Variants of an antibody Fv against bacterial ribosomal protein uS8

The target is the bacterial small ribosomal subunit protein uS8: MMTDPIADMLTRIRNAHLALHKEVSVPSSKMKEAIAAILKQEGYVDDVTVEDRNINIQLKYFKGKPAIEGLKRMSKPGRRVYVGAHEIPRVQNGLGICILSTSHGVLAGDKAHQMKVGGELLCEIW

The starting Fv, with its heavy chain (HC) and light chain (LC) each numbered sequentially: VH: QVQLVQSGAEVKKPGASVKVSCKAFGYSFTDYAIHWVRQAPGQGLEWVGWIDPKDGDTNYAQKFQGRVTMTRDTSISTAYMELSRLRSDDTAVYYCARIPELQYSLGIWGQGTMVTVSS VL: DIQMTQSPSSVSASVGDRVTIACRASESIGAYLNWYQQRPGKAPQLLIYAAFYLVSGVPSRFSGSGSGTDFTLTINSLQPEDFATYYCQQSYGLPLTFGGGTKLEIK

Predicted complex (target, then binder):
């Protein structure tokens, strides 16, 4: 049983990068698929496929280093974090992203800001 | 079962207004934005705008700014699009649509409402 | 506004064929691209989001690829139900914009 599936996903990605693996498999869910799609859309991973009940993420390296330098879980079960459009954090002075759950779907923070929508702050990636 | 059900076809004269409704079923209406997209006969798809039912906030394509008004009534889970000063080139099928669940895409569509503008 | 250009505007093909449909954005949109299928007289149906993600229930013969400005939708081994019009759509910026469509017809 898993109490924070998003935190589990982030941990699997982090551990796979530390081990310099080319890919990582994560049990699928619609929320995790949405987050994985953002990671590809924003250029943090090379590819994402859903096969059977797993998300397979092709990890991206640049000059031998992980493209994802860090991942931080923000909103957690039992302590949710919500931000308005003007409160969306600038991760690493704009060099990273945050990911929000909004009424317009799961969005990167800069997209949510552009659309002037807030939501639940899921995680930060840099 | 999530679905969007739209009002019936309308025939209007140039200069009139039309108001199309989109009633939501099977989900919490205020959790998802409603988009409006139109399609002229034999033509492609054109985005009109969106409304967030939670607070009534809207975003309209510039082409429609000043002529379109999107509203909602949360007590009956219904979104509305009103287009004023109709022209013959406003003749189209008007769709409401919602994201499927969490992805920024238009995955759940109403059946469409034909609006015909003719003299 | 971001213009989306689809090619070809129509394709004639036979059941069992492999078809590719191209979509080009007027500026880089990353992977913020969706694909829709529209059968005559019906609302569009979402096939693919984020350039590559198949919507649940969409047959695996459909695939999407590309990023930046150039994208493709591929249908392997066409089936009779695949004869429809296909649209790409960018979700990178507002207004949302669609390609002009590609009509896939039976040969």

All structures and outcomes described here come from computational prediction, and none has been measured.

1. The first mutant changes HC Tyr104 to Gly and LC Ala50 to Val, and it scores below the starting design, which remains the template. HC Tyr104, in CDR-H3, lies against target His104, Leu107 and Met115, while LC Ala50, in CDR-L2, meets target Gln41. The mutant cannot be placed reliably, so its contacts are unknown. Removing an aromatic ring from a largely nonpolar patch is a plausible cost, although the valine may also contribute.

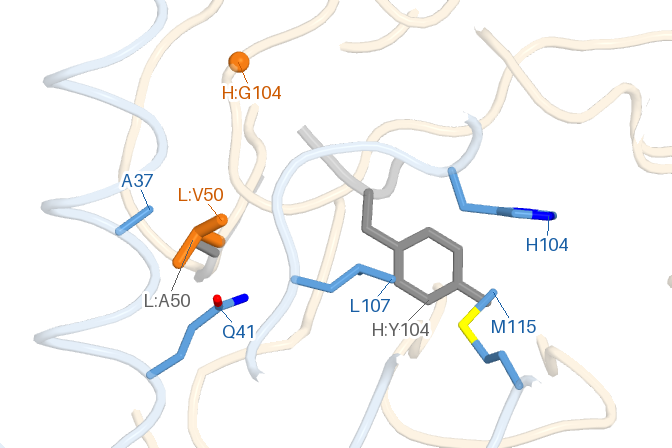
HC Tyr104 to Gly and LC Ala50 to Val, laid onto the template pose near target Gln41, His104, Leu107 and Met115, with old side chains gray, new ones orange and target residues blue. Here and below, any dashes link polar atoms that lie close in one sampled model; only those that persist from model to model count as bonds in the text.

2. Changing LC Ala31 to Leu and LC Tyr53 to Leu is expected to help. In CDR-L1, the alanine touches only target Gln41, whereas the leucine also reaches Lys40 and forms a backbone hydrogen bond to Gln41. In CDR-L2, the tyrosine's packing against target Ala37 and Val48 gives way to glancing contacts with Glu33, Ala37 and Val50. Nearby, LC Tyr49 gains a hydrogen bond to target Glu33, and LC Ala50 loses its contact with target Gln41. Better coverage of the aliphatic stems of the lysine and glutamine may explain the gain, but neither mutation is tested alone. Both enter the template.

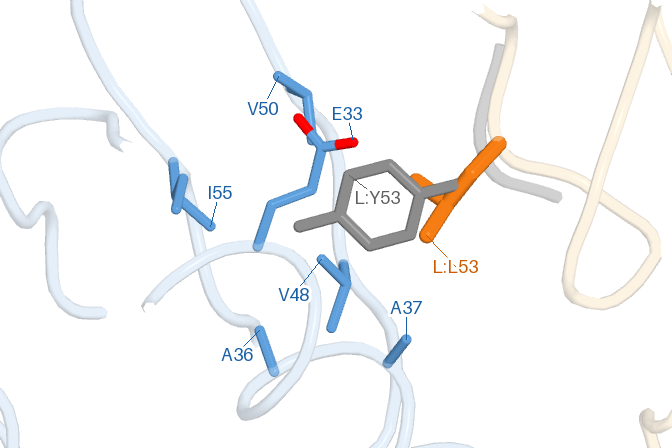
LC Tyr53 to Leu, with target Glu33, Ala37, Val48 and Val50.

3. With HC Leu102 to Ile and LC Ala50 to Tyr, the mutant scores about level with the template. Like leucine, the isoleucine in CDR-H3 rests against target Lys30, Met31 and Val106 and shares a main-chain hydrogen bond with Val106. LC Ala50 only grazes target Ala37, while the tyrosine covers Ala34 and Ala37 and hydrogen bonds to the Val106 backbone. Why these additions bring no net benefit is unclear, and neither mutation is kept.

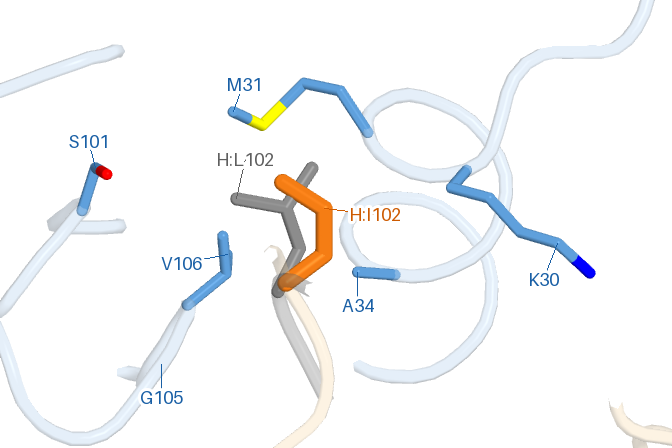
HC Leu102 to Ile, with target Lys30, Met31, Ala34 and Val106.

4. The combination of LC Phe52 to Tyr and LC Ser91 to Glu scores far below the template and is dropped. LC Phe52, in CDR-L2, lies across target Lys40 and Val48, and LC Ser91, in CDR-L3, hydrogen bonds through its backbone to target Lys111. No dependable arrangement emerges for the mutant. A glutamate near a lysine might seem attractive, but the existing bond needs no charged side chain, and a longer one may fit poorly. This pair alone cannot show which mutation is responsible.

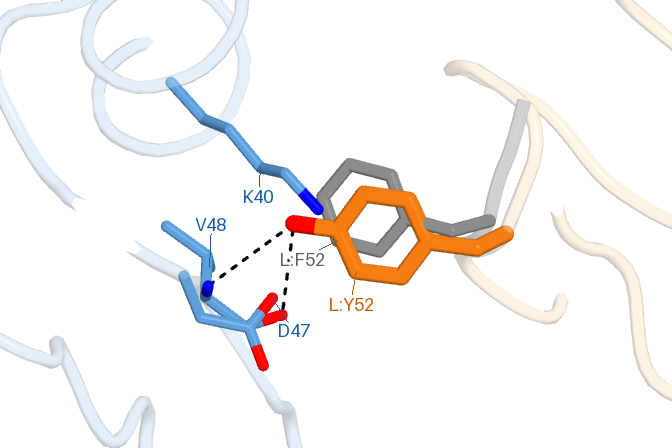
LC Phe52 to Tyr, with target Lys40, Asp47 and Val48.

5. Mutating HC Trp50 to Ser and HC Asp52 to Leu, both in CDR-H2, is expected to hurt greatly. In the template, the tryptophan presses against target His104 and Val117, and the aspartate hydrogen bonds to target Ser103. The mutant's position is uncertain, but serine cannot supply the broad face of an indole, and a leucine side chain cannot accept a hydrogen bond. Either loss could loosen the predicted hold on this target loop, and the template stands.

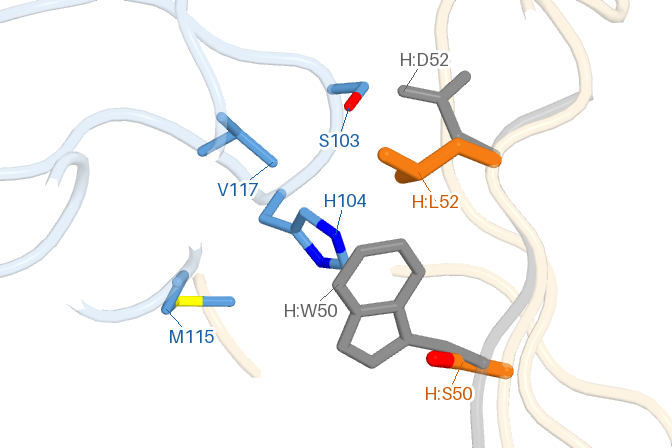
HC Trp50 to Ser and HC Asp52 to Leu, with target Ser103, His104, Met115 and Val117.

6. A mutant carrying HC Tyr32 to Ser and LC Leu31 to His scores far below the template and is set aside. HC Tyr32, in CDR-H1, only brushes target Ser103, whereas LC Leu31 sits firmly against target Lys40 and Gln41. The new complex is too uncertain to interpret. A more polar histidine may replace the leucine poorly, or the tyrosine may be needed to support the antibody's own loops.

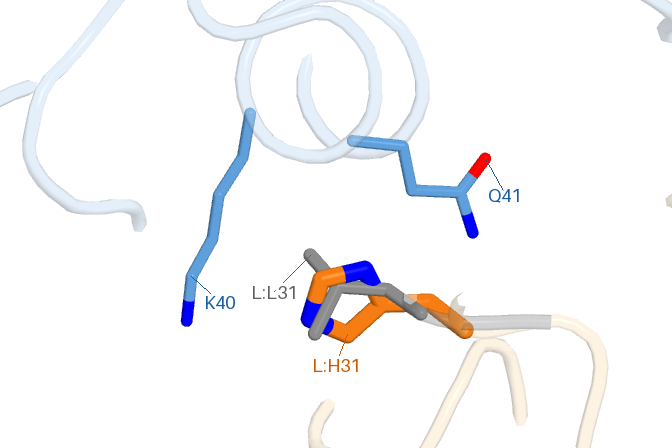
LC Leu31 to His, with target Lys40 and Gln41.

7. On its own, HC Leu102 to Ala scores far above the template. The alanine keeps the contact with target Lys30 and the main-chain hydrogen bond with Val106, but gives up the leucine's packing against Met31 and Val106. Lost contacts do not in themselves explain a gain. One possibility is that a methyl group lets CDR-H3 settle against the target strand with less crowding. This mutant becomes the template.

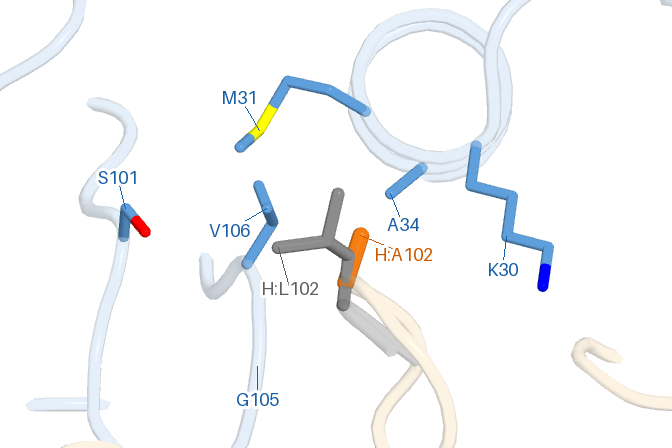
HC Leu102 to Ala, with target Lys30, Met31, Gly105 and Val106.

8. Together, HC Ala102 to Ser and LC Tyr32 to Gly are expected to hurt severely. The template's alanine adjoins target Lys30 and Val106, and its CDR-L1 tyrosine leans on target Gln41 and Lys111. The mutant has no trustworthy placement. Glycine removes the whole ring and makes the loop more flexible, while serine brings a hydroxyl to a close approach between backbones. Either could be costly, and neither is retained.

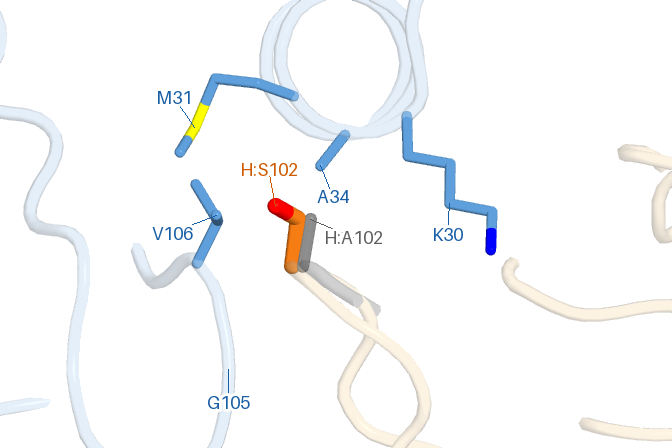
HC Ala102 to Ser, with target Lys30, Met31, Gly105 and Val106.

9. Pairing HC Glu101 to Val with HC Ala102 to Ser gives a mutant that scores far below the template. Both original residues contact target Lys30, whose charge the glutamate complements. In the mutant the antibody shifts: the valine meets target His104 and Met115, and the serine only skims His104 through Leu107, without the bond to Val106. HC Ile99 also loses target His104, and HC Tyr104 loses target His104 and Leu107. The pair appears to unseat CDR-H3 as a whole and is not carried forward.

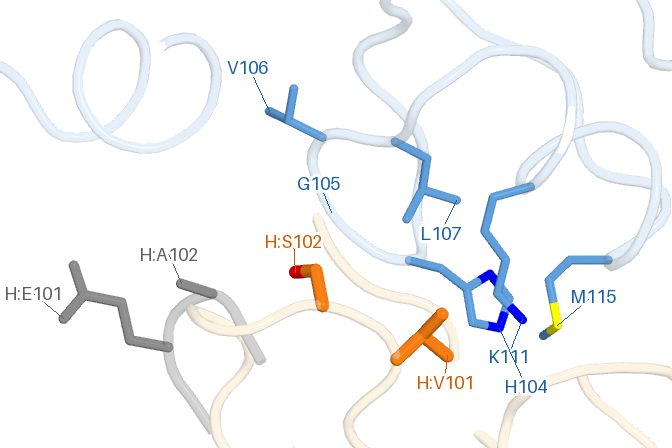
HC Glu101 to Val and HC Ala102 to Ser, with the template laid onto the new pose near target His104, Val106, Leu107 and Met115.

10. The mutations HC Ala102 to Gln and HC Tyr104 to Ile are expected to hurt considerably. Glutamine preserves the main-chain bond and touches target Lys30, Met31 and Val106, much as the earlier leucine does. Isoleucine retains target Leu107 and Met115 but lacks the tyrosine's reach to His104 and Lys111. Renewed bulk at one position and a missing ring at the other could both contribute. The template is unchanged.

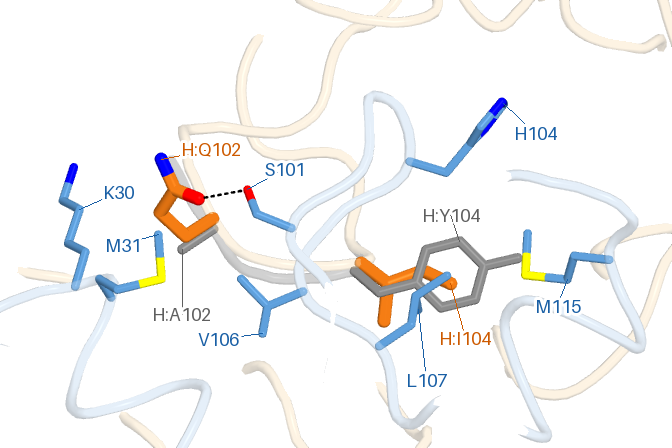
HC Ala102 to Gln and HC Tyr104 to Ile, with target Lys30, Met31, His104, Val106, Leu107 and Met115.

11. The single mutation LC Tyr32 to His scores far below the template and is discarded. Tyrosine spans target Gln41 and Lys111, whereas histidine makes only faint contact with Gln41. Because nothing else changes, the loss belongs to this position. The smaller, more polar ring seems unable to bridge the two target side chains, which suggests that the glycine in mutant 8 could be damaging by itself.

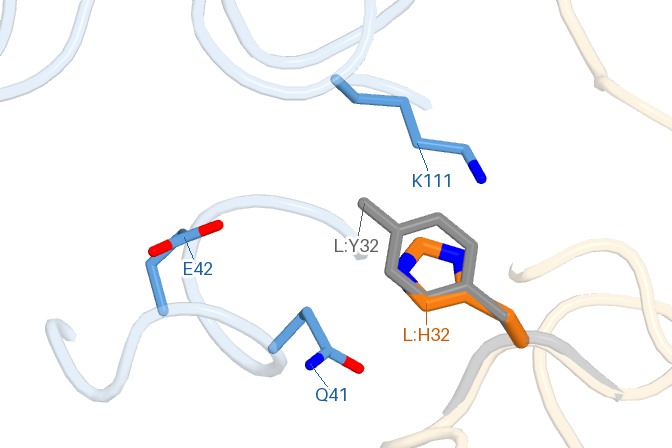
LC Tyr32 to His, with target Gln41, Glu42 and Lys111.

12. Combining HC Ala102 to Ser with HC Gln103 to Glu is expected to hurt greatly, and the template is retained. The serine lies loosely near target Ala34, Gly105 and Val106, lacking the alanine's main-chain bond and its contact with Lys30. The glutamine lightly touches target Lys30, Glu33 and His104, but the glutamate grazes only Lys30 and may be repelled by Glu33. Every mutant with HC Ser102 fares badly, which casts suspicion on the serine, although it always comes with another mutation.

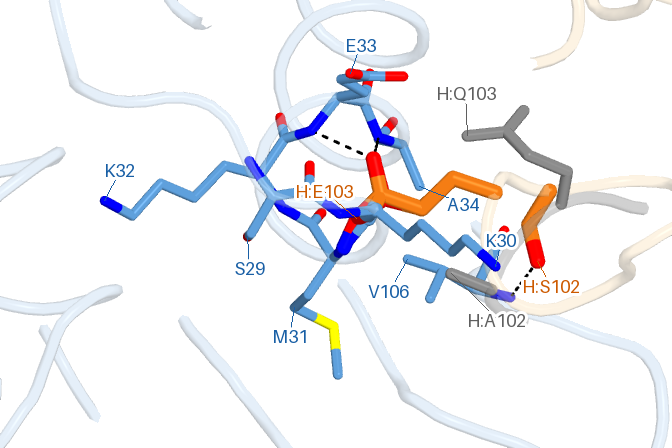
HC Ala102 to Ser and HC Gln103 to Glu, with the template laid onto the new pose near target Lys30, Glu33, Ala34 and Val106.

13. Introducing LC Phe52 to Tyr and LC Gly93 to Leu is expected to make little difference. The tyrosine stays against target Val48 and adds a hydrogen bond to its backbone, but loses Lys40. In CDR-L3, the glycine's marginal contact with target Lys111 gives way to leucine packing against Gln114. HC Ala33 also gains contact with target Ser103, and LC Ser56 a hydrogen bond to target Lys30, without net benefit. Neither mutation is kept, but the apparent tolerance of LC Tyr52 points to LC Glu91 as the likelier problem in mutant 4.

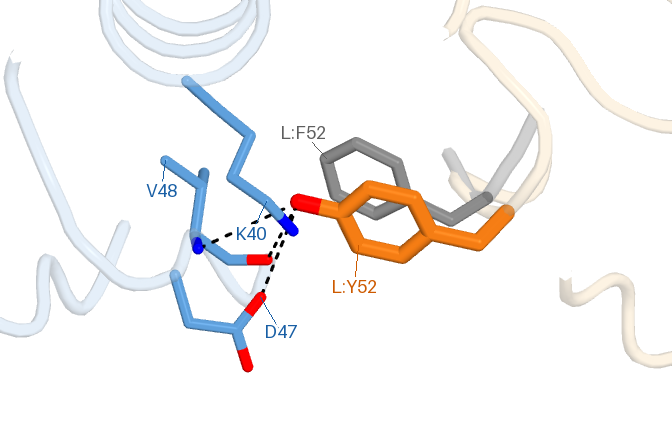
LC Phe52 to Tyr, beside target Lys40, Asp47 and Val48.

14. With LC Val55 to Gln and LC Ser91 to Thr, the mutant scores above the template. The CDR-L2 valine has no consistent target contact, while the glutamine just reaches target Lys30. Threonine keeps the serine's backbone hydrogen bond to target Lys111. Elsewhere, HC Ala33 settles against target Ser103 and HC Gln103 against target Lys30. The local changes are modest, so the benefit may come from subtle reseating of the loops, and it cannot be assigned to either mutation. Both are kept.

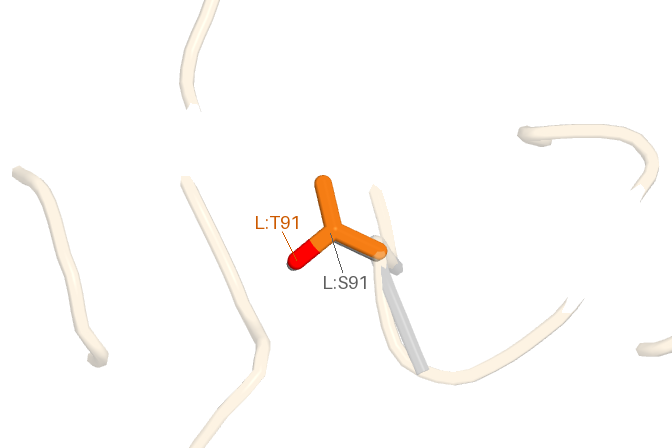
LC Ser91 to Thr, with no target residue close enough to be drawn.

Mutant 14 is the best design overall and scores far above the start. It carries HC Leu102 to Ala, LC Ala31 to Leu, LC Tyr53 to Leu, LC Val55 to Gln and LC Ser91 to Thr, and its interface is predicted with confidence.

Its sequence is: VH: QVQLVQSGAEVKKPGASVKVSCKAFGYSFTDYAIHWVRQAPGQGLEWVGWIDPKDGDTNYAQKFQGRVTMTRDTSISTAYMELSRLRSDDTAVYYCARIPEAQYSLGIWGQGTMVTVSS VL: DIQMTQSPSSVSASVGDRVTIACRASESIGLYLNWYQQRPGKAPQLLIYAAFLLQSGVPSRFSGSGSGTDFTLTINSLQPEDFATYYCQQTYGLPLTFGGGTKLEIK

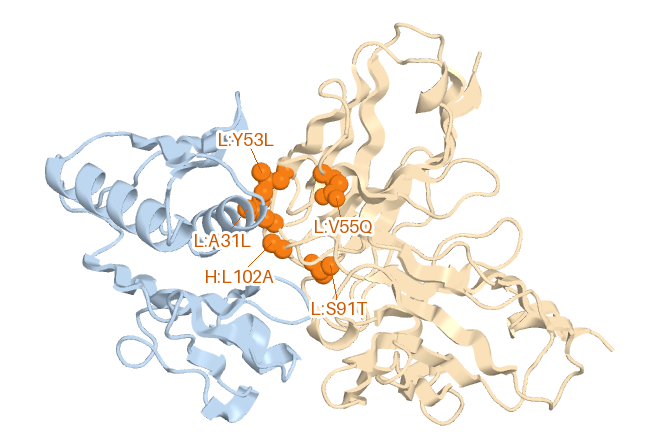
The whole final complex, with the target pale blue, the binder pale orange and side chains that differ from the start as orange spheres.

On the heavy chain, the predictions favor a small, nonpolar residue, HC Ala102, where CDR-H3 hydrogen bonds to the backbone of target Val106, with HC Glu101 and HC Gln103 flanking it against target Lys30. They also favor retaining the large aromatics HC Trp50 and HC Tyr104 over target His104 and Met115. HC Ile99 adds nonpolar contact with target His104, while HC Asp52 and the backbone of HC Ala33 hydrogen bond to target Ser103.

On the light chain, the favored design has LC Tyr32 spanning target Gln41 and Lys111, an aliphatic LC Leu31 against target Lys40 and Gln41, and an aromatic ring at LC position 52 over target Val48. A small, neutral side chain suits LC position 91, whose backbone joins that of LC Tyr92 in engaging target Lys111.

The predictions argue most directly against restoring leucine at HC position 102 or shrinking LC Tyr32, since single mutants test both. Paired mutations also caution against stripping the heavy-chain aromatics, replacing HC Asp52 or HC Glu101 with nonpolar residues, and introducing HC Ser102, HC Glu103, LC His31 or LC Glu91. Added contacts alone do not reliably improve predicted binding to this target.